The starting design was a helical minibinder of 92 residues that lay against its target, an HTH MarR-type domain-containing protein, mainly through its second and third helices.

Target sequence: MTHQTLNELDLTSLLSLSFSTLITELHDKLSELGFEDIRPAHGFMFKRILPNGATGIELAESLGVSKQAISKMVDSLENSGYVTRQTHPTDKRGKIVVLTERGLAVMKAKEEIVAEIEQRWIANIGAERMQMLKEDLTTFVTKENTGKLSSSIRPVW

Starting binder sequence: GLSAEEVKEIFRIAFSKDKGPFVFLSGILQRLIKESKGEAREVAQKILEYFVVYGDESAVEEFTEEDLKLFDTEAGKRIIKELLAKLRAFSQ

Folding the sequences together gives this model.
């Protein structure tokens, strides 16, 4: 077998290529908006931080890395103006990491870029088929992950 | 060592402008961390930490002698070779 055509790709390959294309375009467009130092792992961190902040321990557990690694990531993001450390508003035993206005702008930009990409897909397959696709993927993911998306560890958006 | 060269290549592929390999490698590493024990888990954990903290292939310049020893264990060699093979297949 010398080459595989797109018409011969199985579902796993098609999903992988689709996601890779989407994430690459997302980061290209974030870079165009001045967020060139945001990586996919930062997207997952920011989602975990929203809406009320997260401790370093919570972030380490979510990303599957050490607290030391989280401290280095948070330092870098703080230096770039995306996050800041604050005393926990209801538990004075520790500090939380929260998004700054610039960090929130990244999340808003991501939402808008993804919506823009979805509009282009709609132009290709139609709004009804796009809605059905999203519903089917949601059902698949929900049933395969015991209904708890937030409990899934993934170091990307 | 050969393991360090393979990790460097892994990071070169993962930190390219195409973000697919980054996403793919991250998922594999997190699964390995959940499912593995001992040195295999430590290798996957260490690679994931460098991978997410540094964000480019220069991360290999930060490897300690302890890291290099870990990567050159039987488990380290196997994991690193498997990751590189999977990344090359994904990127084709």
């Amino acid at each position: 077998m010398t080459h595989q055509t797109l018409n011969e790709l199985d579902l796993t390959s098609l999903l992988s290529l689709s996601f890779s294309t989407l994430i690459t375009e997302l980061h290209d467009k974030l870079s165009e908006l001045g967020f060139e130092d945001i990586r996919p792992a930062h997207g997952f961190m920011f989602k975990r931080i929203l809406p009320n902040g997260a401790t370093g321990i919570e972030l380490a557990e979510s990303l599957g890395v050490s607290k030391q690694a989280i401290s280095k990531m948070v330092d870098s993001l703080e230096n770039s103006g995306y996050v800041t450390r604050q005393t926990h508003p209801t538990d004075k035993r520790g500090k939380i990491v929260v998004l700054t206005e610039r960090g929130l702008a990244v999340m808003k930009a991501k939402e808008e870029i993804v919506a823009e990409i979805e509009q282009r897909w709609i132009a290709n397959i139609g709004a009804e088929r796009m809605q059905m696709l999203k519903e089917d993927l949601t059902t698949f993911v929900t049933k395969e992950n015991t209904g708890k998306l937030s409990s899934s560890i993934r170091p990307v958006w | 060592g050969l393991s360090a060269e393979e990790v460097k290549e892994i990071f070169r592929i993962a930190f390219s402008k195409d973000k697919g390999p980054f996403v793919f490698l991250s998922g594999i590493l997190q699964r390995l961390i959940k499912e593995s024990k001992g040195e295999a888990r430590e290798v996957a954990q260490k690679i994931l930490e460098y991978f997410v903290v540094y964000g480019d292939e220069s991360a290999v310049e930060e490897f300690t002698e302890e890291d290099l020893k870990l990567f050159d264990t039987e488990a380290g060699k196997r994991i690193i070779k498997e990751l590189l093979a999977k990344l090359r297949a994904f990127s084709q």

On binder helix 2, Lys19 rested against target Ile23, Thr24 and His27, Phe22 against target Pro40 and Ala41, and Val23 against target Phe19, Ile23 and Val156. On helix 3, Glu49 hydrogen-bonded to target Ser66, while the backbones of Val52 and Val53 bonded to target Arg39. All structures and binding effects here were model predictions, and experiments might show otherwise. Each variant was made from the best design so far, called the template.

## Variant 1: G27T and K34Y

The G27T, K34Y variant was set against the starting template, and its predicted binding was inferior. On binder helix 2, Gly27 had only grazed target Pro155, and Lys34 had made no lasting contact. The variant could not be placed reliably on the target, so contacts could not explain the loss.

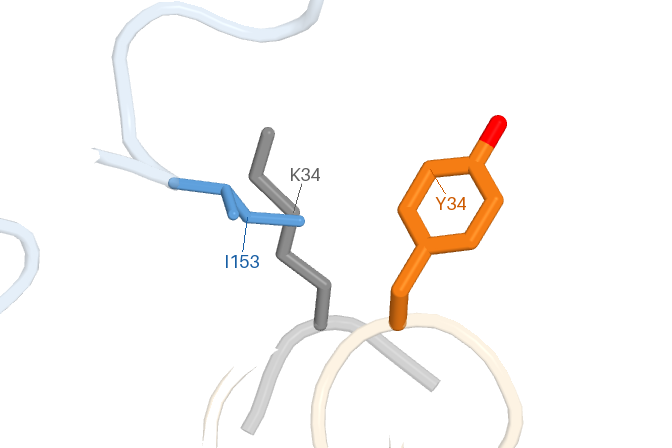
K34Y near target Ile153, with the old side chain in gray, the new one in orange and target residues in blue. Dashes in these pictures mark polar contacts in a single prediction; a bond that most other predictions lack is treated as absent in the text.

## Variant 2: E49D

The E49D variant was predicted to gain affinity. Binder Asp49 kept glutamate's hydrogen bonds to the backbone and side chain of target Ser66 and its packing on Ala69, but no longer lay against Val65. The binder shifted, bringing its Phe22 onto target Trp157 and giving up bonds to target Thr24. Aspartate is one methylene shorter and may have held the same anchor with less flexibility to lose. This variant became the template.

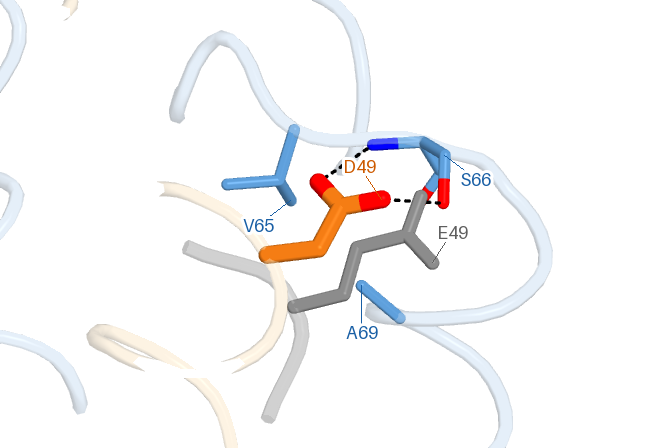
E49D beside target Val65, Ser66 and Ala69.

## Variant 3: V23F and V52M

With V23F and V52M, binding rose sharply, according to the model. In the template, binder Val23 had reached only target Phe19; Phe23 also met Ile23, Pro40, Phe44 and Val156. On helix 3, Met52 kept the backbone bond to target Arg39 and the packing on Val65 and Met73, and exchanged Val156 for Ala41 and Phe44 as the pose shifted. The larger side chains probably filled this hydrophobic surface better, though their contributions could not be separated. Both were carried forward.

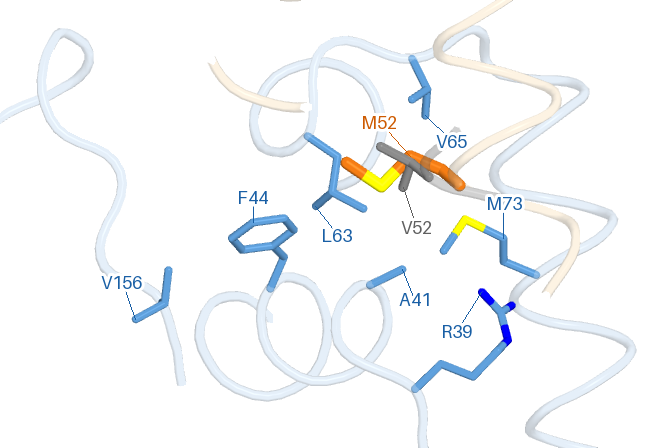
V52M among target Arg39, Ala41, Phe44, Val65 and Met73.

## Variant 4: K19P and Q30K

The K19P, Q30K variant was a far worse predicted binder than the template. Binder Lys30 bonded to the backbone of target Leu63, as glutamine had. Pro19, however, abandoned lysine's contacts around target Thr24 and His27 for Phe19 and Ser20, and the displaced binder lost the packing of its Phe22. Proline's short, rigid ring may have disturbed how helix 2 sat.

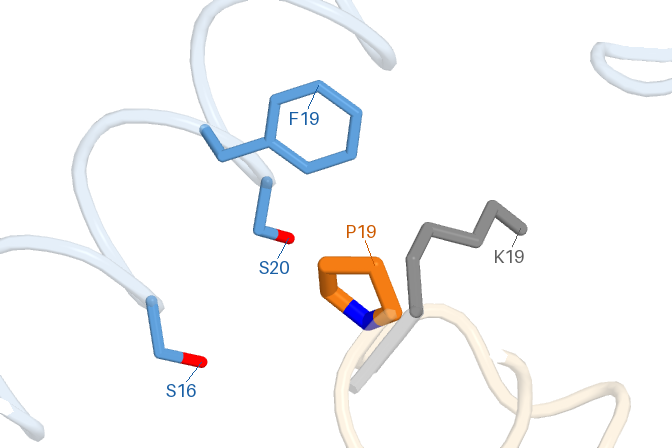
K19P near target Ser16, Phe19 and Ser20, with the old binder laid onto the new pose.

## Variant 5: K17M and D49H

Set against the template, the K17M, D49H variant showed far inferior computed binding. Binder loop position 17 only brushed the target before and after. His49 still touched target Ala69 but lost the hydrogen bonds to Ser66, and binder Gln45 let go of the backbone of target Gly64. Replacing a compact carboxylate with a bulky ring seemed the likelier cause.

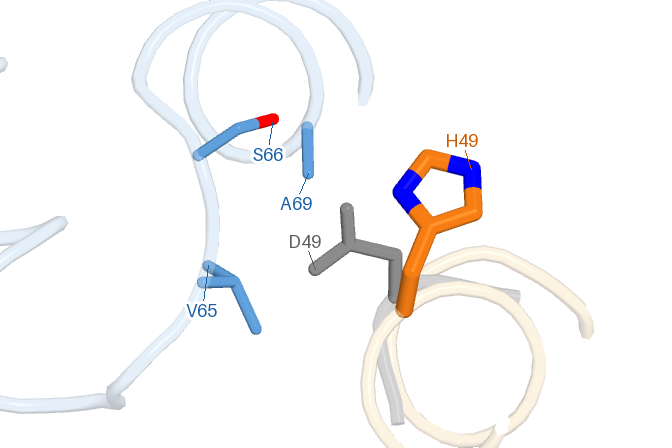
D49H beside target Val65, Ser66 and Ala69.

## Variant 6: F23Y and F51L

The F23Y, F51L variant gained affinity in the model. Binder Tyr23 preserved phenylalanine's packing, added target Trp157, and hydrogen-bonded to both His27 and Trp157. Position 51 on helix 3 merely skimmed target Arg39 either way. The gain therefore probably came from a hydroxyl that reached polar groups bordering the hydrophobic patch, although it was not tested alone. Both edits entered the template.

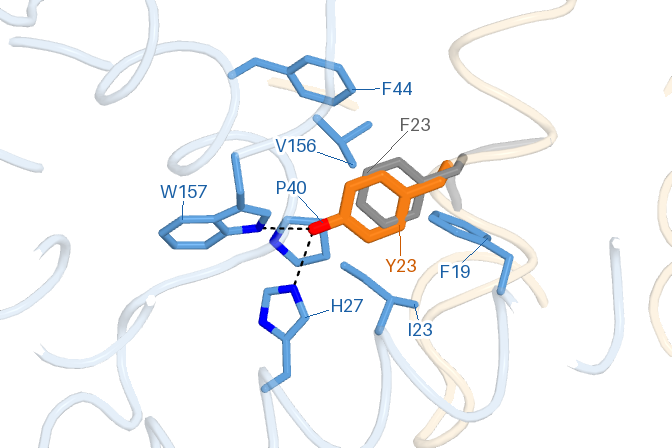
F23Y among target Phe19, Ile23, His27, Pro40, Phe44, Val156 and Trp157.

## Variant 7: Y23V and Y54F

When Y23V and Y54F were tried, modelled binding dropped steeply. Phe54, in a binder loop, retained the backbone bond to target Arg39. Binder Val23 still touched target Phe19, Pro40 and Val156, but lost Ile23, Phe44 and the bonds to His27 and Trp157. Valine was apparently too small to span this site.

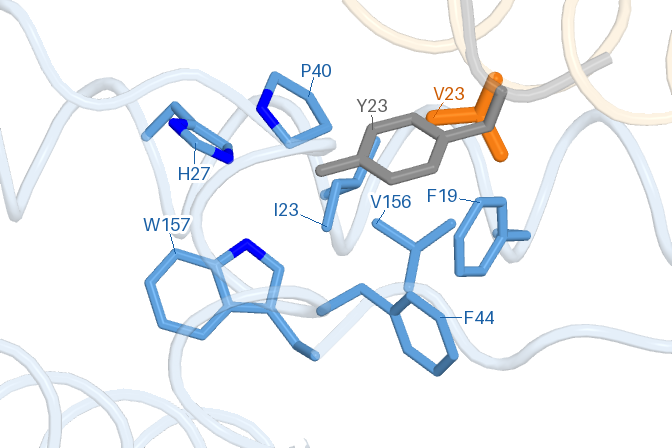
Y23V among target Phe19, Ile23, His27, Phe44 and Trp157.

## Variant 8: G20T and Q45L

The G20T, Q45L variant was predicted to be a worse binder than the template. On helix 2, Thr20 added packing on target Phe19 and a hydrogen bond to Ser20, but neighboring binder Lys19 lost hold of target Thr24. On helix 3, Leu45 packed against target Val65 in place of glutamine's bond to the Gly64 backbone. The new contacts seemingly did not repay those lost.

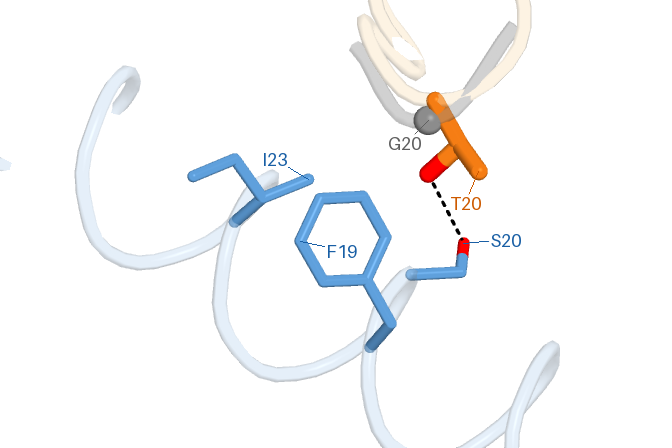
G20T beside target Phe19, Ser20 and Ile23.

## Variant 9: K19Q and G20Y

Compared with the template, the K19Q, G20Y variant had inferior predicted binding. Binder Tyr20 lay against target Phe19 and Ser20, and binder Gln19 against target Ile23, Thr24 and His27. Yet the hydrogen bonds from binder positions 18 and 19 to Thr24 disappeared. As with threonine, a side chain at position 20 may have prevented the close approach that glycine allowed.

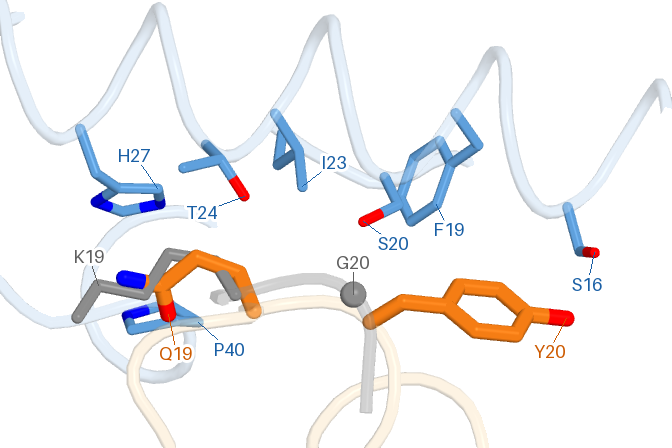
K19Q and G20Y near target Phe19, Ser20, Ile23, Thr24 and His27.

## Variant 10: K17F and K19N

The K17F, K19N variant was computed to lose affinity. In this template, binder Lys17 formed a salt bridge with target Asp28, whereas Phe17 found no steady partner. Binder Asn19 left target Thr24 and His27 for Ile23 and Pro40. Binder Tyr23 also lost its hydrogen bonds, suggesting that the disturbance spread along helix 2.

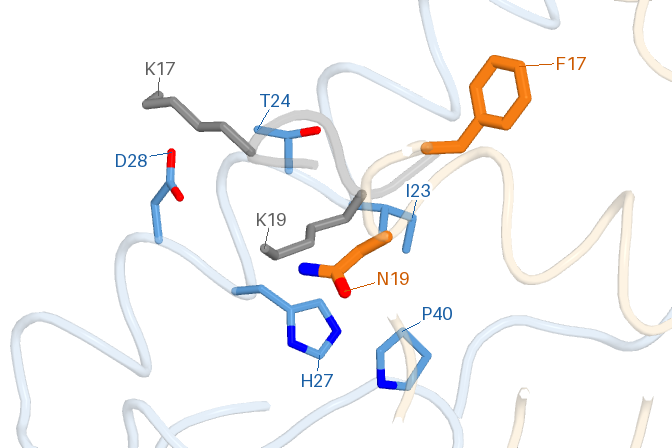
K17F and K19N near target Ile23, Thr24, His27, Asp28 and Pro40.

## Variant 11: K17S

With K17S, binding held about steady in the model. Binder Ser17 gave up the salt bridge to target Asp28 and scarcely reached Thr24. The bridge thus appeared to contribute little, as is common when water competes for charged groups. The template kept Lys17.

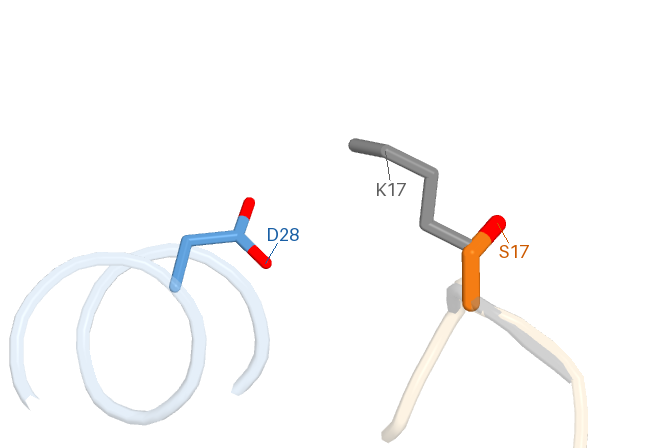
K17S near target Asp28.

## Variant 12: F22Y and L51V

The F22Y, L51V variant was a poorer predicted binder than the template. Binder Tyr22 stayed on target Pro40 but exchanged Ala41 for Phe44, while binder Val51 remained marginal to the interface. The new hydroxyl found no hydrogen bond on the target, and valine favors helices less than leucine does, so either edit could have been responsible.

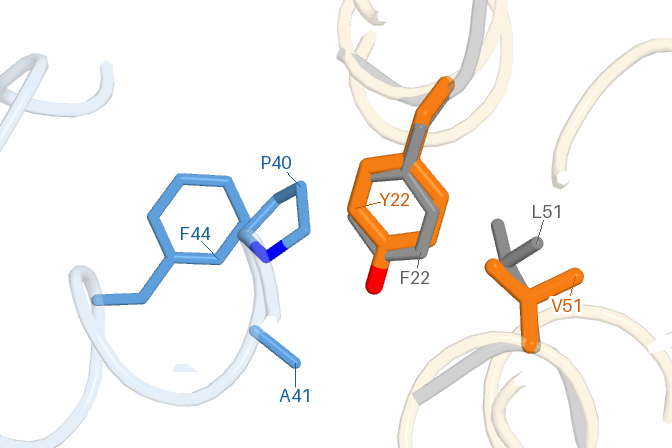
F22Y and L51V with target Pro40, Ala41 and Phe44.

## Variant 13: K19L and F22Y

The K19L, F22Y variant was set against the template, and its modelled binding was inferior. Binder Leu19 retained lysine's contacts and added target Ile23 and Pro40, although binder Asp18 lost its bond to target Thr24. Binder Tyr22 again lost target Ala41. This recurrence pointed toward a preference for phenylalanine without isolating it.

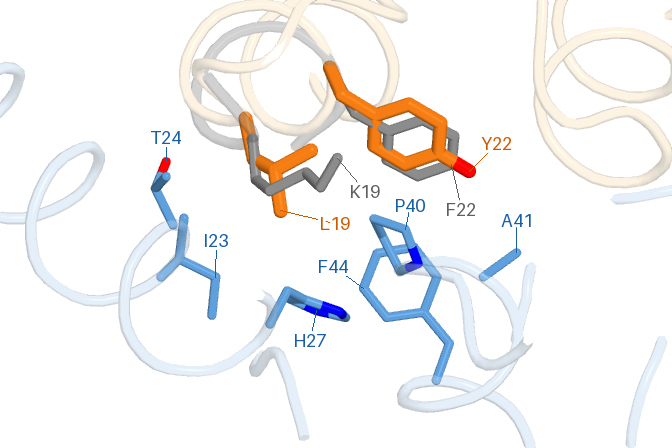
K19L and F22Y near target Ile23, Thr24, His27, Pro40 and Ala41.

## Variant 14: K19Q and Y23S

The K19Q, Y23S variant was predicted to lose a great deal of affinity. Of tyrosine's broad contacts, binder Ser23 kept only a faint touch on target Phe19. Binder Gln19 moved off target Thr24 and His27, and binder Met52 off target Phe44. As with valine at position 23, removing the ring probably left the hydrophobic site underfilled.

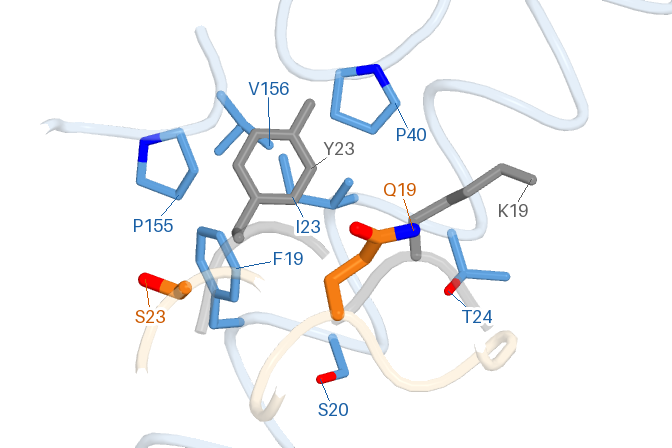
K19Q and Y23S near target Phe19, Ile23, Thr24, Pro40 and Val156.

## Variant 15: V53W and G55E

When V53W and G55E were tried, computed binding dropped. At the end of binder helix 3, Trp53 still met target Lys72 but lost Ala69 and the backbone bond to Arg39. Glu55, in the following loop, lay against Arg39 without forming a salt bridge. Tryptophan may have fitted poorly, or the loop may have needed glycine's flexibility.

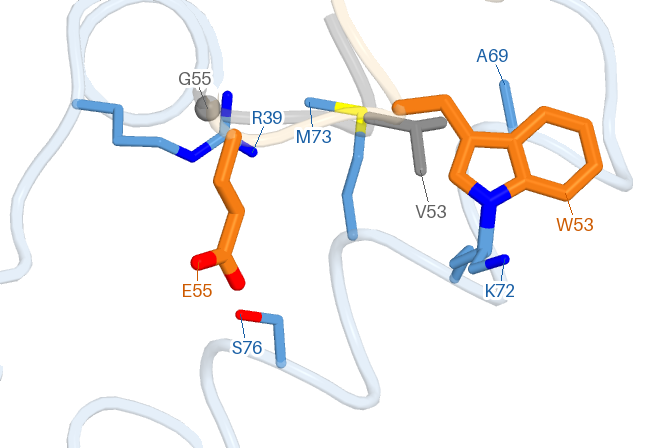
V53W and G55E near target Arg39, Ala69 and Lys72.

## Variant 16: D49A

The D49A variant was, by prediction, a far worse binder than the template. Binder Ala49 made no hydrogen bonds to target Ser66 and hardly reached Val65 or Ala69. Nearby, binder Gln45 lost target Gly64, and binder Met52 lost target Val65. This single edit suggested that the carboxylate anchored helix 3 to the target loop.

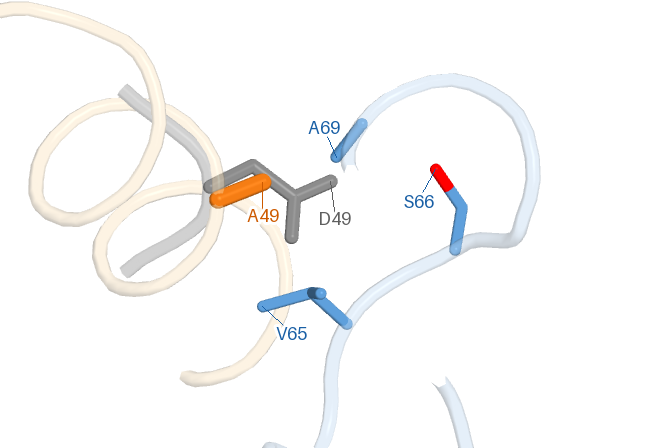
D49A beside target Val65, Ser66 and Ala69.

## Variant 17: V53Q and G55Y

Against the template, the V53Q, G55Y variant showed inferior predicted binding. Binder Gln53 kept the packing on target Ala69 and Lys72, while binder Tyr55 lay on target Arg39 and hydrogen-bonded to Ser76. However, the backbones of binder residues 52 and 53 both released Arg39, which plausibly outweighed the additions.

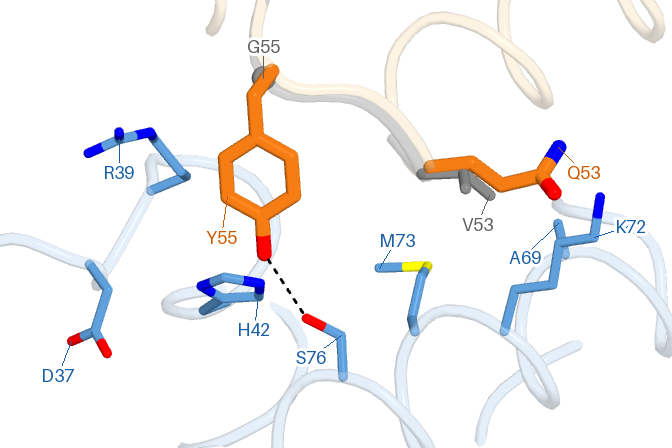
V53Q and G55Y near target Arg39, Ala69, Lys72 and Ser76.

## The resulting design

The best design was variant 6, which carried V23Y, E49D, F51L and V52M relative to the start. Its predicted binding was far better than the starting design's, and its interface was modelled with confidence.

Final binder sequence: GLSAEEVKEIFRIAFSKDKGPFYFLSGILQRLIKESKGEAREVAQKILDYLMVYGDESAVEEFTEEDLKLFDTEAGKRIIKELLAKLRAFSQ

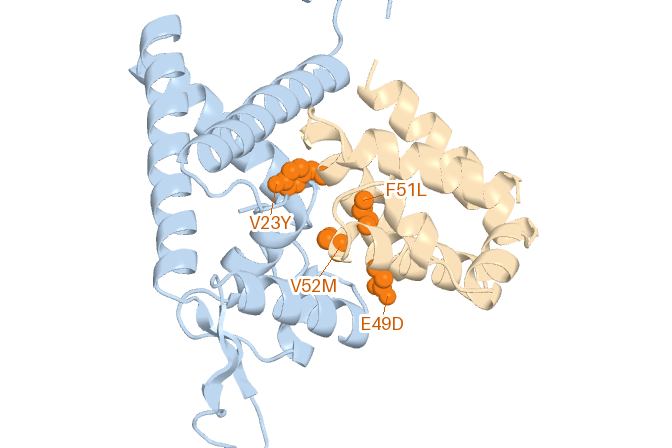
The whole final complex, with the target in pale blue, the binder in pale orange and side chains that differ from the start as orange spheres.

The predictions favored a binder anchored through both helices. On helix 2, position 23 called for an aromatic ring, preferably tyrosine, to cover the target's hydrophobic patch and bond to its His27 and Trp157. On helix 3, position 49 called for aspartate, a short hydrogen-bond acceptor facing target Ser66. Methionine at binder position 52 appeared to suit the nonpolar surface between target Phe44 and Met73.

Paired edits gave less certain support for keeping binder Lys19, Gly20, Phe22, Gln45, Val53 and Gly55, while the charge at position 17 seemed dispensable. The predictions disfavored small side chains at position 23, loss of the carboxylate at 49, and added bulk that won new contacts at the expense of the binder's backbone hydrogen bonds to target Thr24 and Arg39.